# Shaping a nanobody against a bacterial PilT domain protein

The target is a bacterial protein annotated as a PilT protein domain protein.

Target sequence: MNVKAFIDTNIFVYAAIQAADSLAKRESAVALLNSPTRYVVSTQVLNEFAAVLLKKKFSDKLIRTRVESIANECSIAVVDMKTIRLGWDLRQRYNLSLWDSLIAASALIAKCTILYTEDMQNGLLIDNSLHVVNPF

The site is mostly helical. It includes a hydrophobic patch around Phe12, Ala15, Leu33, Phe49 and Ile70, an acidic Glu73, and a loop running from Ser35 to Arg38.

The binder is a 118-residue nanobody, and both chains are numbered sequentially rather than by an antibody scheme.

Starting design: QVKLEESGGGLVQAGGSLRLSCAASGRGFSTNSYGWFRQTPGKERELVAAIINILLIIHYADSVKGRFTISRDNAKSTVYLQMNSLKPEDTAVYYCAARDSETKGLYWGPGTQVTVSS

Folding the sequences together gives this model.
């Protein structure tokens, strides 16, 4: 079945970082990413991922390589003004943070039916079409 | 289309080592994901080790961690499985698999037998 699913930043971070206190989450993230599904991510997700790794003192070369690997394996949604406007609407209707609202907007515009994330309420149904799933 | 052919299998005593090779031809060697699977009669194929292109993750089954190492040589279009400290329960047919980055389709080699005697 060709389910169209969006992957939020934290899943890539857990998969990329082998922290002792998050080994179970890393295994879950790796399992999710080891799927035949071509996932959707946004330009925001790529930038947030890079920013997290910069704070963790990873080298620019390694960060760039990892971002390129995501871009090669996933479909990329560009955050534009359509995304921003929908994000503000979702922020009000679902009481989301700014960044979460933009992620949800990107997923909706890309016609995803699943949004994988840790940061929103598991089981939330946005606009009767986007299921928020916490894979952890 | 990707074509895969395994080699390096055989009979080895427990505690010994073998190196399996998977020669790949066709498109996309450096962009494909690769894995080694194994199968004993009457059981499903199980993942042993994989190189997953997203984030460049290397993954091992718990039963082989610390004993097996997956690697690849892009110049030779070859994926390797170094198997050390072999145990009788490692006896199986070992299959190389590739996942095409564009289509996500799976391709399999014909397999190579590994037999570990006590």
């Amino acid at each position: 079945m060709n389910v169209k699913a969006f992957i939020d930043t934290n899943i890539f971070v857990y998969a990329a970082i082998q922290a002792a206190d998050s080994l179970a989450k890393r295994e879950s993230a790796v399992a999710l990413l080891n799927s035949p599904t071509r996932y959707v991510v946004s330009t925001q997700v790529l930038n947030e991922f890079a920013a997290v790794l910069l704070k963790k003192k990873f080298s620019d070369k390694l960060i760039r390589t990892r971002v390129e690997s995501i871009a090669n394996e996933c479909s990329i949604a560009v955050v534009d003004m359509k995304t921003i406007r929908l994000g503000w609407d979702l922020r009000q209707r679902y009481n989301l943070s700014l960044w979460d609202s933009l992620i949800a907007a990107s997923a909706l515009i890309a016609k995803c039916t699943i949004l994988y994330t840790e940061d929103m309420q598991n089981g939330l149904l946005i606009d009767n079409s986007l299921h928020v799933v916490n894979p952890f | 289309q990707v074509k895969l052919e395994e080699s390096g299998g055989g009979l080895v005593q427990a505690g010994g080592s073998l190196r399996l090779s998977c020669a790949a031809s066709g498109r996309g060697f450096s962009t494909n994901s690769y894995g080694w699977f194994r199968q004993t009669p009457g059981k499903e194929r199980e993942l042993v080790a994989a190189i997953i292109n997203i984030l460049l993750i290397i993954h091992y089954a718990d039963s082989v961690k610390g004993r097996f190492t997956i690697s690849r040589d892009n110049a030779k279009s070859t994926v390797y499985l170094q198997m050390n400290s072999l145990k009788p329960e490692d006896t199986a047919v070992y299959y190389c698999a590739a996942r095409d980055s564009e289509t996500k389709g799976l391709y399999w080699g014909p397999g190579t037998q590994v037999t570990v005697s006590s």

Its CDR2 loop lies on the hydrophobic patch, while CDR3 meets the target's loop and Glu73. All structures here are computer models, and every effect on binding is predicted from them rather than measured. Each variant is compared with the current lead, initially the starting design.

## CDR2 and the helical face

The first variant changes Leu56 to Pro and Glu102 to Leu, and predicted affinity is lower. Leu56 only grazes the target's Thr65 and Ser69, as Glu102 does its Arg38, yet the variant cannot be placed reliably. Such light contacts explain little, though proline may distort CDR2.

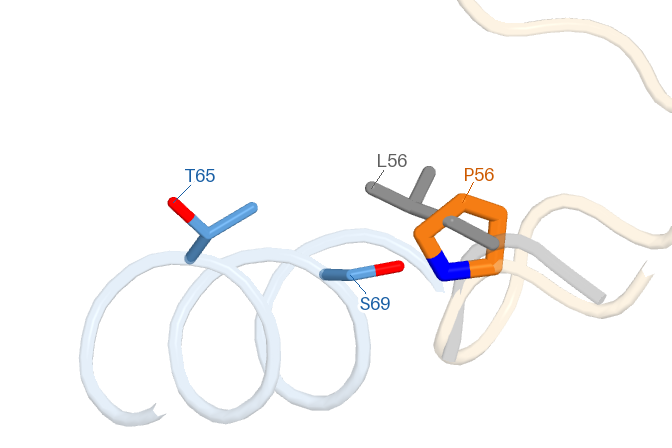
Leu56 to Pro near the target's Thr65 and Ser69, with the old side chain gray, the new one orange and target residues blue. In every panel, a dashed line is a polar contact in that particular model; a bond that most other predictions lack is treated as absent in the text.

Ile52 to Thr with Leu55 to Glu also lowers predicted affinity. In the lead, Ile52 rests against the target's Asn34, and Leu55 nestles among its Phe12, Ala15, Ala16, Phe49 and Ile70. No convincing binding mode emerges for the variant. Burying a charge in that oily pocket is the likelier problem.

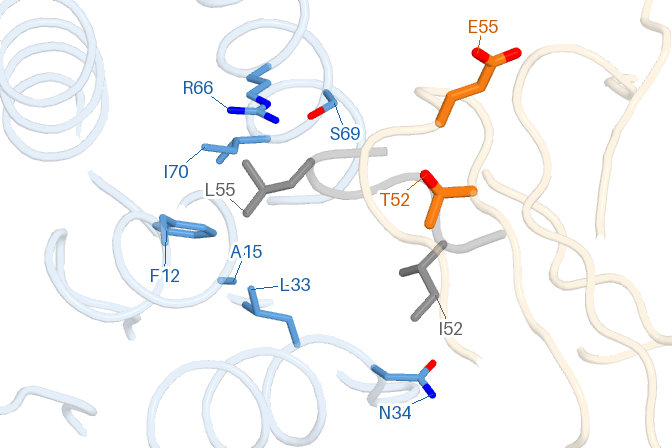
Leu55 to Glu and Ile52 to Thr, overlaid on the earlier pose, with the target's Phe12, Ala15, Asn34 and Ile70.

Next come Ile52 to His and Leu56 to Thr, for which predicted affinity drops. The model is unsure where this binder sits. Both mutations make CDR2 more polar, perhaps costing it hydrophobic contact beside the target's Asn34 and Thr65.

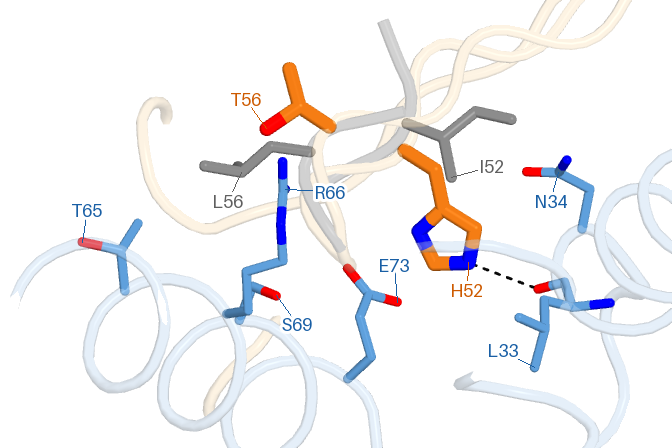
Ile52 to His and Leu56 to Thr near the target's Asn34, Thr65 and Ser69.

## Around the target's Glu73

Changing Arg99 to Asn and Lys104 to Ile gives lower predicted affinity. Both original CDR3 residues lean on the target's Pro36, and Lys104 forms a salt bridge with Glu73, despite lying near the like-charged Arg38. The variant's placement is uncertain, possibly because it removes both positive charges from the vicinity of Glu73.

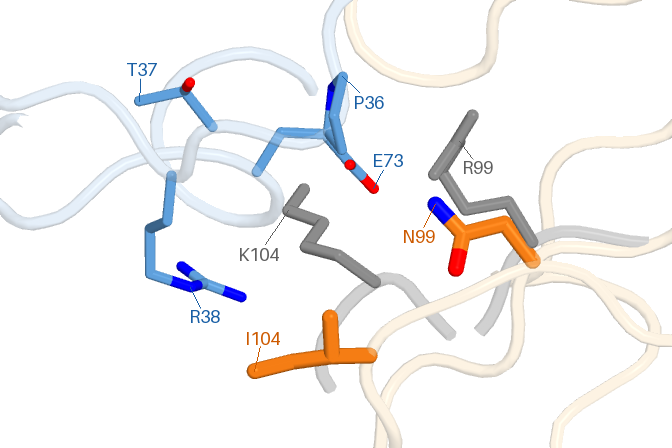
Lys104 to Ile and Arg99 to Asn, overlaid on the earlier pose, with the target's Pro36, Arg38 and Glu73.

With Ile54 to His and Arg99 to Leu, predicted affinity falls. Ile54 normally fits against the target's Phe12, Leu33, Ile70 and Glu73, and the variant yields no trustworthy complex. A polar ring may suit this largely hydrophobic spot poorly, although losing Arg99 from beside the target's Pro36 could also matter.

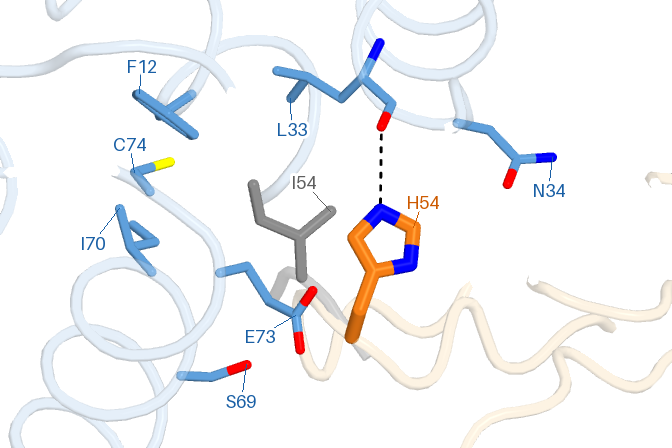
Ile54 to His among the target's Phe12, Leu33, Ile70 and Glu73.

Ile52 to His returns alongside Lys104 to Gln, and predicted affinity is lower. The binding mode is again unresolved. Glutamine cannot reproduce the salt bridge to the target's Glu73, but histidine beside its Asn34 is now common to two losing variants and may be responsible.

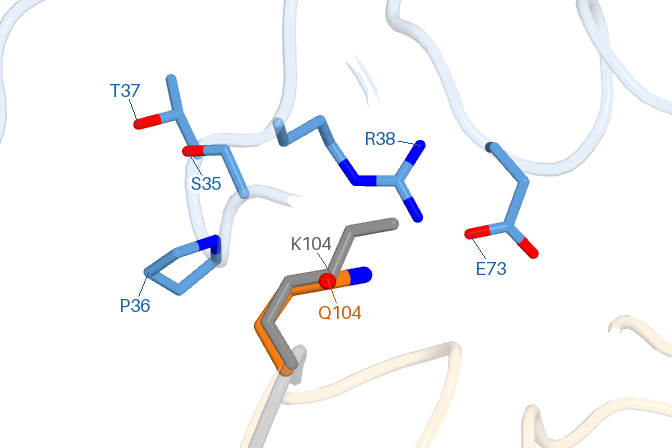
Lys104 to Gln, overlaid on the earlier pose, near the target's Pro36, Arg38 and Glu73.

## The hydrophobic patch and its rim

Leu55 to Thr plus Ile57 to Tyr leads to lower predicted affinity. The model offers no dependable arrangement to inspect. Threonine probably underfills the pocket by the target's Phe12, while tyrosine may be too bulky where Ile57 meets its Val30.

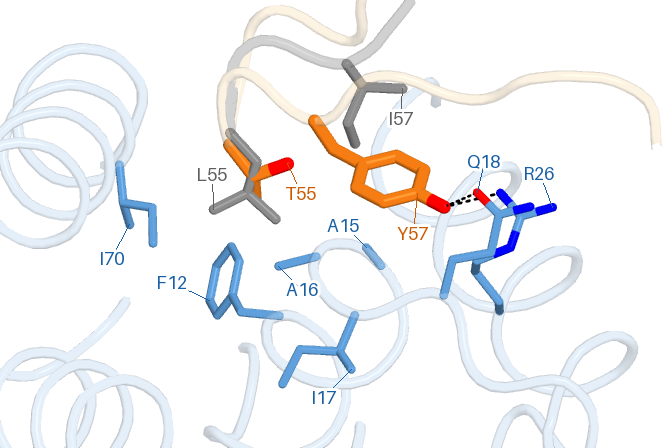
Leu55 to Thr and Ile57 to Tyr near the target's Phe12, Ala15, Arg26 and Ile70.

Ile52 to Leu and Glu102 to Gln together raise predicted affinity, making this the current lead. Leu52 keeps the contact with the target's Asn34. Gln102, where glutamate made only passing contact, hydrogen-bonds to the target's Asn72 and, through its own backbone, to Arg38. The binder's Leu55 and Leu56 also settle against the target's Arg66 and Thr65, though Ser101 loses a hydrogen bond to the target's Glu73. Tighter packing and the new bonds could both contribute.

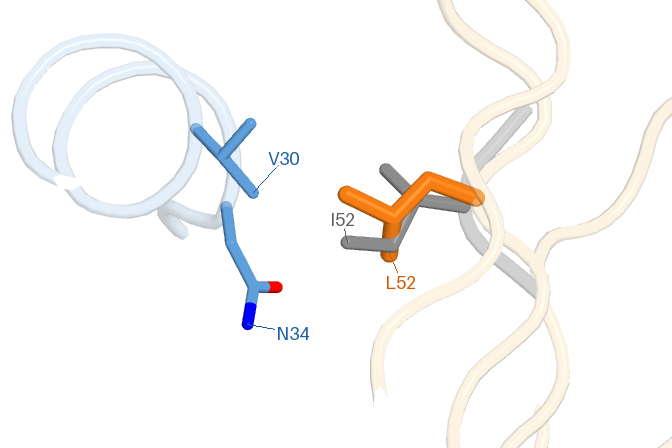
Ile52 to Leu beside the target's Val30 and Asn34.

## CDR3 and the target's loop

Asn53 to Gln with Leu106 to Arg leaves predicted affinity about the same, so the lead stands. Gln53 still touches the target's Glu73 but lacks asparagine's hydrogen bond. Arg106 just reaches the target's Asn34, where leucine had no steady contact, and Arg99 gains a hydrogen bond to that residue's backbone. These changes may cancel out.

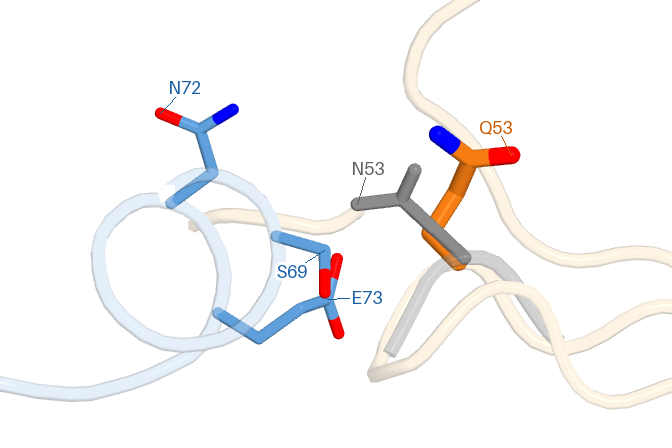
Asn53 to Gln near the target's Ser69, Asn72 and Glu73.

When Lys104 to Ala accompanies Leu106 to Arg, predicted affinity is higher, and both mutations are carried forward. Ala104 retains the packing against the target's Pro36, Thr37 and Arg38, giving up the Glu73 salt bridge but also the repulsion from Arg38. Arg106 hydrogen-bonds to the backbone of the target's Asn34. In CDR2, Ile58 and His59 engage the target's Arg26 and Glu27, while Asn53 loosens from its Glu73. Since Arg106 brought no net gain in the previous variant, alanine or the pairing may be what helps.

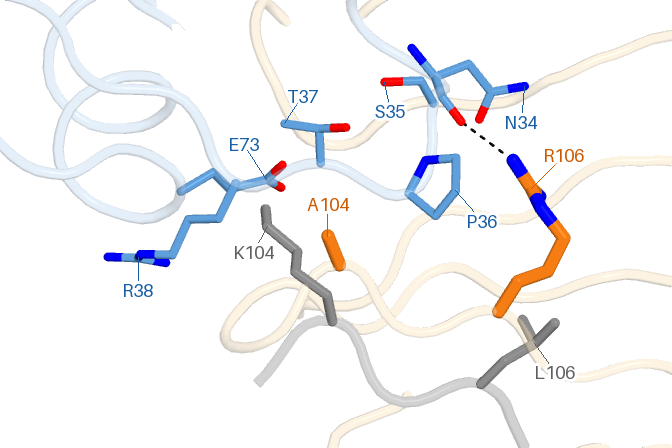
Lys104 to Ala and Leu106 to Arg along the target's Asn34 to Arg38, with its Glu73 also shown.

Leu52 to Phe and Ala104 to Pro send predicted affinity far lower. This complex cannot be modelled with any certainty. Phenylalanine may crowd the target's Asn34, or proline may bend CDR3 away from the stretch between its Pro36 and Arg38.

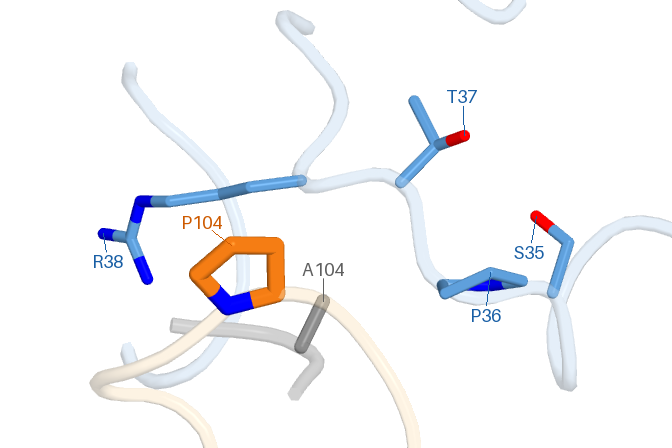
Ala104 to Pro, overlaid on the earlier pose, beside the target's Ser35 to Arg38.

Combining Asn53 to Gln with Ser101 to Gly yields higher predicted affinity and a new lead. Gln53, like the asparagine it replaces, only brushes the target's Ser69 and Glu73. Gly101 gives up serine's packing on the target's Glu73 and a backbone hydrogen bond to its Arg38. The contacts do not account for the gain, though glycine might let CDR3 relax.

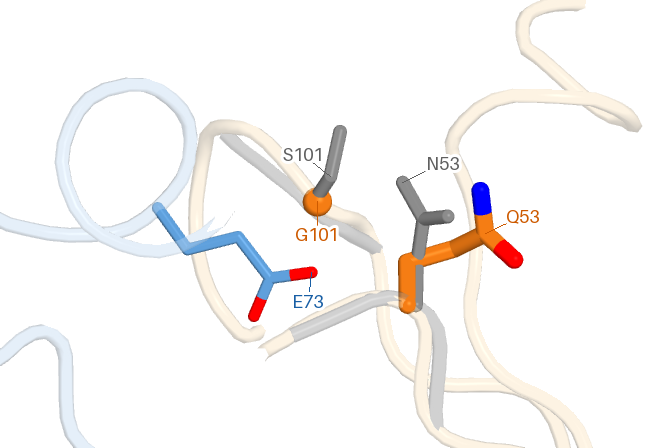
Ser101 to Gly and Asn53 to Gln near the target's Glu73.

Predicted affinity is lower for Gln102 to Thr with Ala104 to Ser. Thr102 loses the backbone hydrogen bond to the target's Arg38. Ser104 bonds to that arginine's backbone but keeps only Thr37 of alanine's packing partners. CDR2 contacts shift too, with Leu56 leaving the target's Thr65. The new polar bond seems a poor trade for the earlier fit.

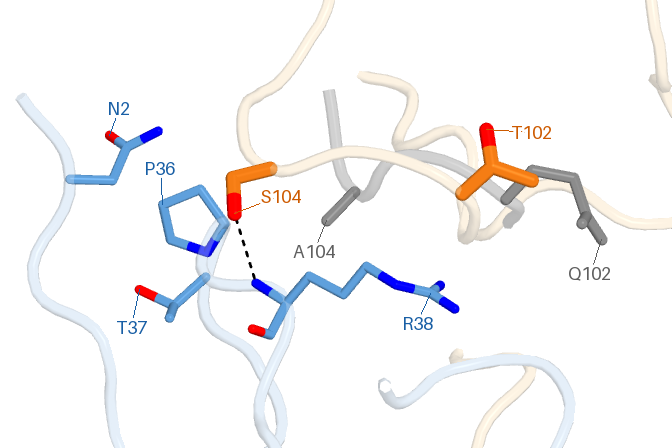
Ala104 to Ser and Gln102 to Thr by the target's Pro36, Thr37 and Arg38, with the old binder overlaid on the new pose.

## Beside the target's Val30 and Asn34

Leu52 to Met paired with Gly101 to Asn lowers predicted affinity. Met52 reaches the target's Leu33 as well as Asn34, and Asn101 packs and hydrogen-bonds with its Glu73, which glycine hardly touched. Added contacts do not explain a loss, but there may be a cost to ordering methionine or giving up glycine's backbone freedom.

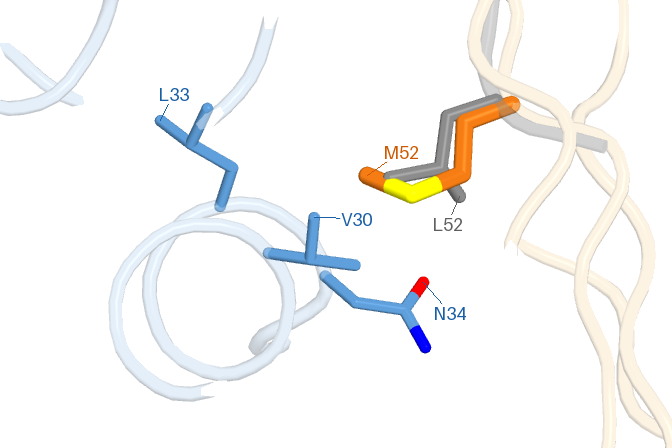
Leu52 to Met beside the target's Val30, Leu33 and Asn34.

For His59 to Tyr and Gly101 to Ala, predicted affinity is essentially unchanged, and the lead is kept. Tyr59 covers the target's Glu27 and Val30 just as histidine does. Ala101 adds packing on the target's Glu73 and a backbone hydrogen bond to its Arg38, without evident benefit.

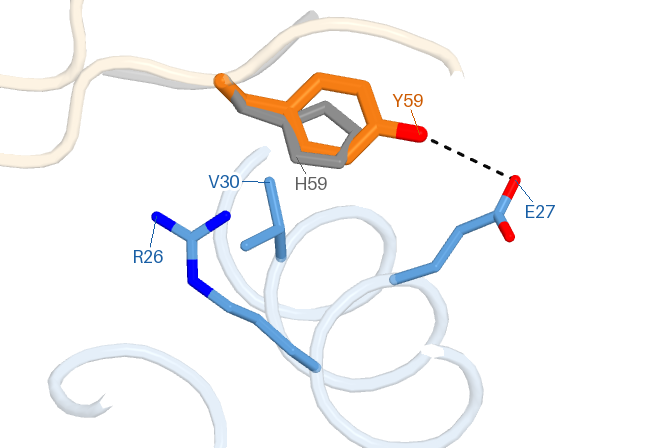
His59 to Tyr near the target's Arg26, Glu27 and Val30.

## The resulting interface

The best design carries Ile52 to Leu, Asn53 to Gln, Ser101 to Gly, Glu102 to Gln, Lys104 to Ala and Leu106 to Arg. Its predicted affinity is far higher than the starting design's, with moderate confidence in the modelled interface.

Final design: QVKLEESGGGLVQAGGSLRLSCAASGRGFSTNSYGWFRQTPGKERELVAAILQILLIIHYADSVKGRFTISRDNAKSTVYLQMNSLKPEDTAVYYCAARDGQTAGRYWGPGTQVTVSS

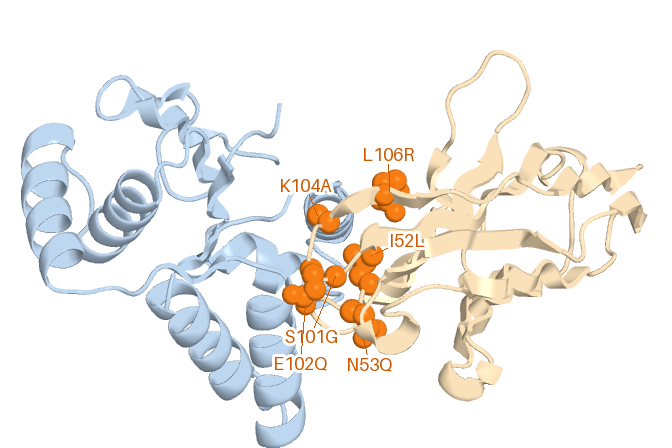
The final complex, with the target pale blue, the binder pale orange and side chains that differ from the start as orange spheres.

Because mutations came in pairs, preferences at single positions remain inferences. The predictions favor an aliphatic CDR2: Ile54 and Leu55 in the target's hydrophobic patch, flanked by Leu52, Leu56 and Ile57. At binder position 59, either histidine or tyrosine appears to fit against the target's Glu27 and Val30.

In CDR3, they favor glycine or alanine at 101, glutamine at 102, and a small, nonpolar alanine at 104 against the target's loop. Arg99 supplies the final model's salt bridge to the target's Glu73, and Arg106 hydrogen-bonds to its Asn34.

The predictions argue against polar or charged residues at binder positions 54 and 55, rings at 52, proline at 56 or 104, and removing Arg99. Extra hydrogen bonds alone are no assurance of higher predicted affinity.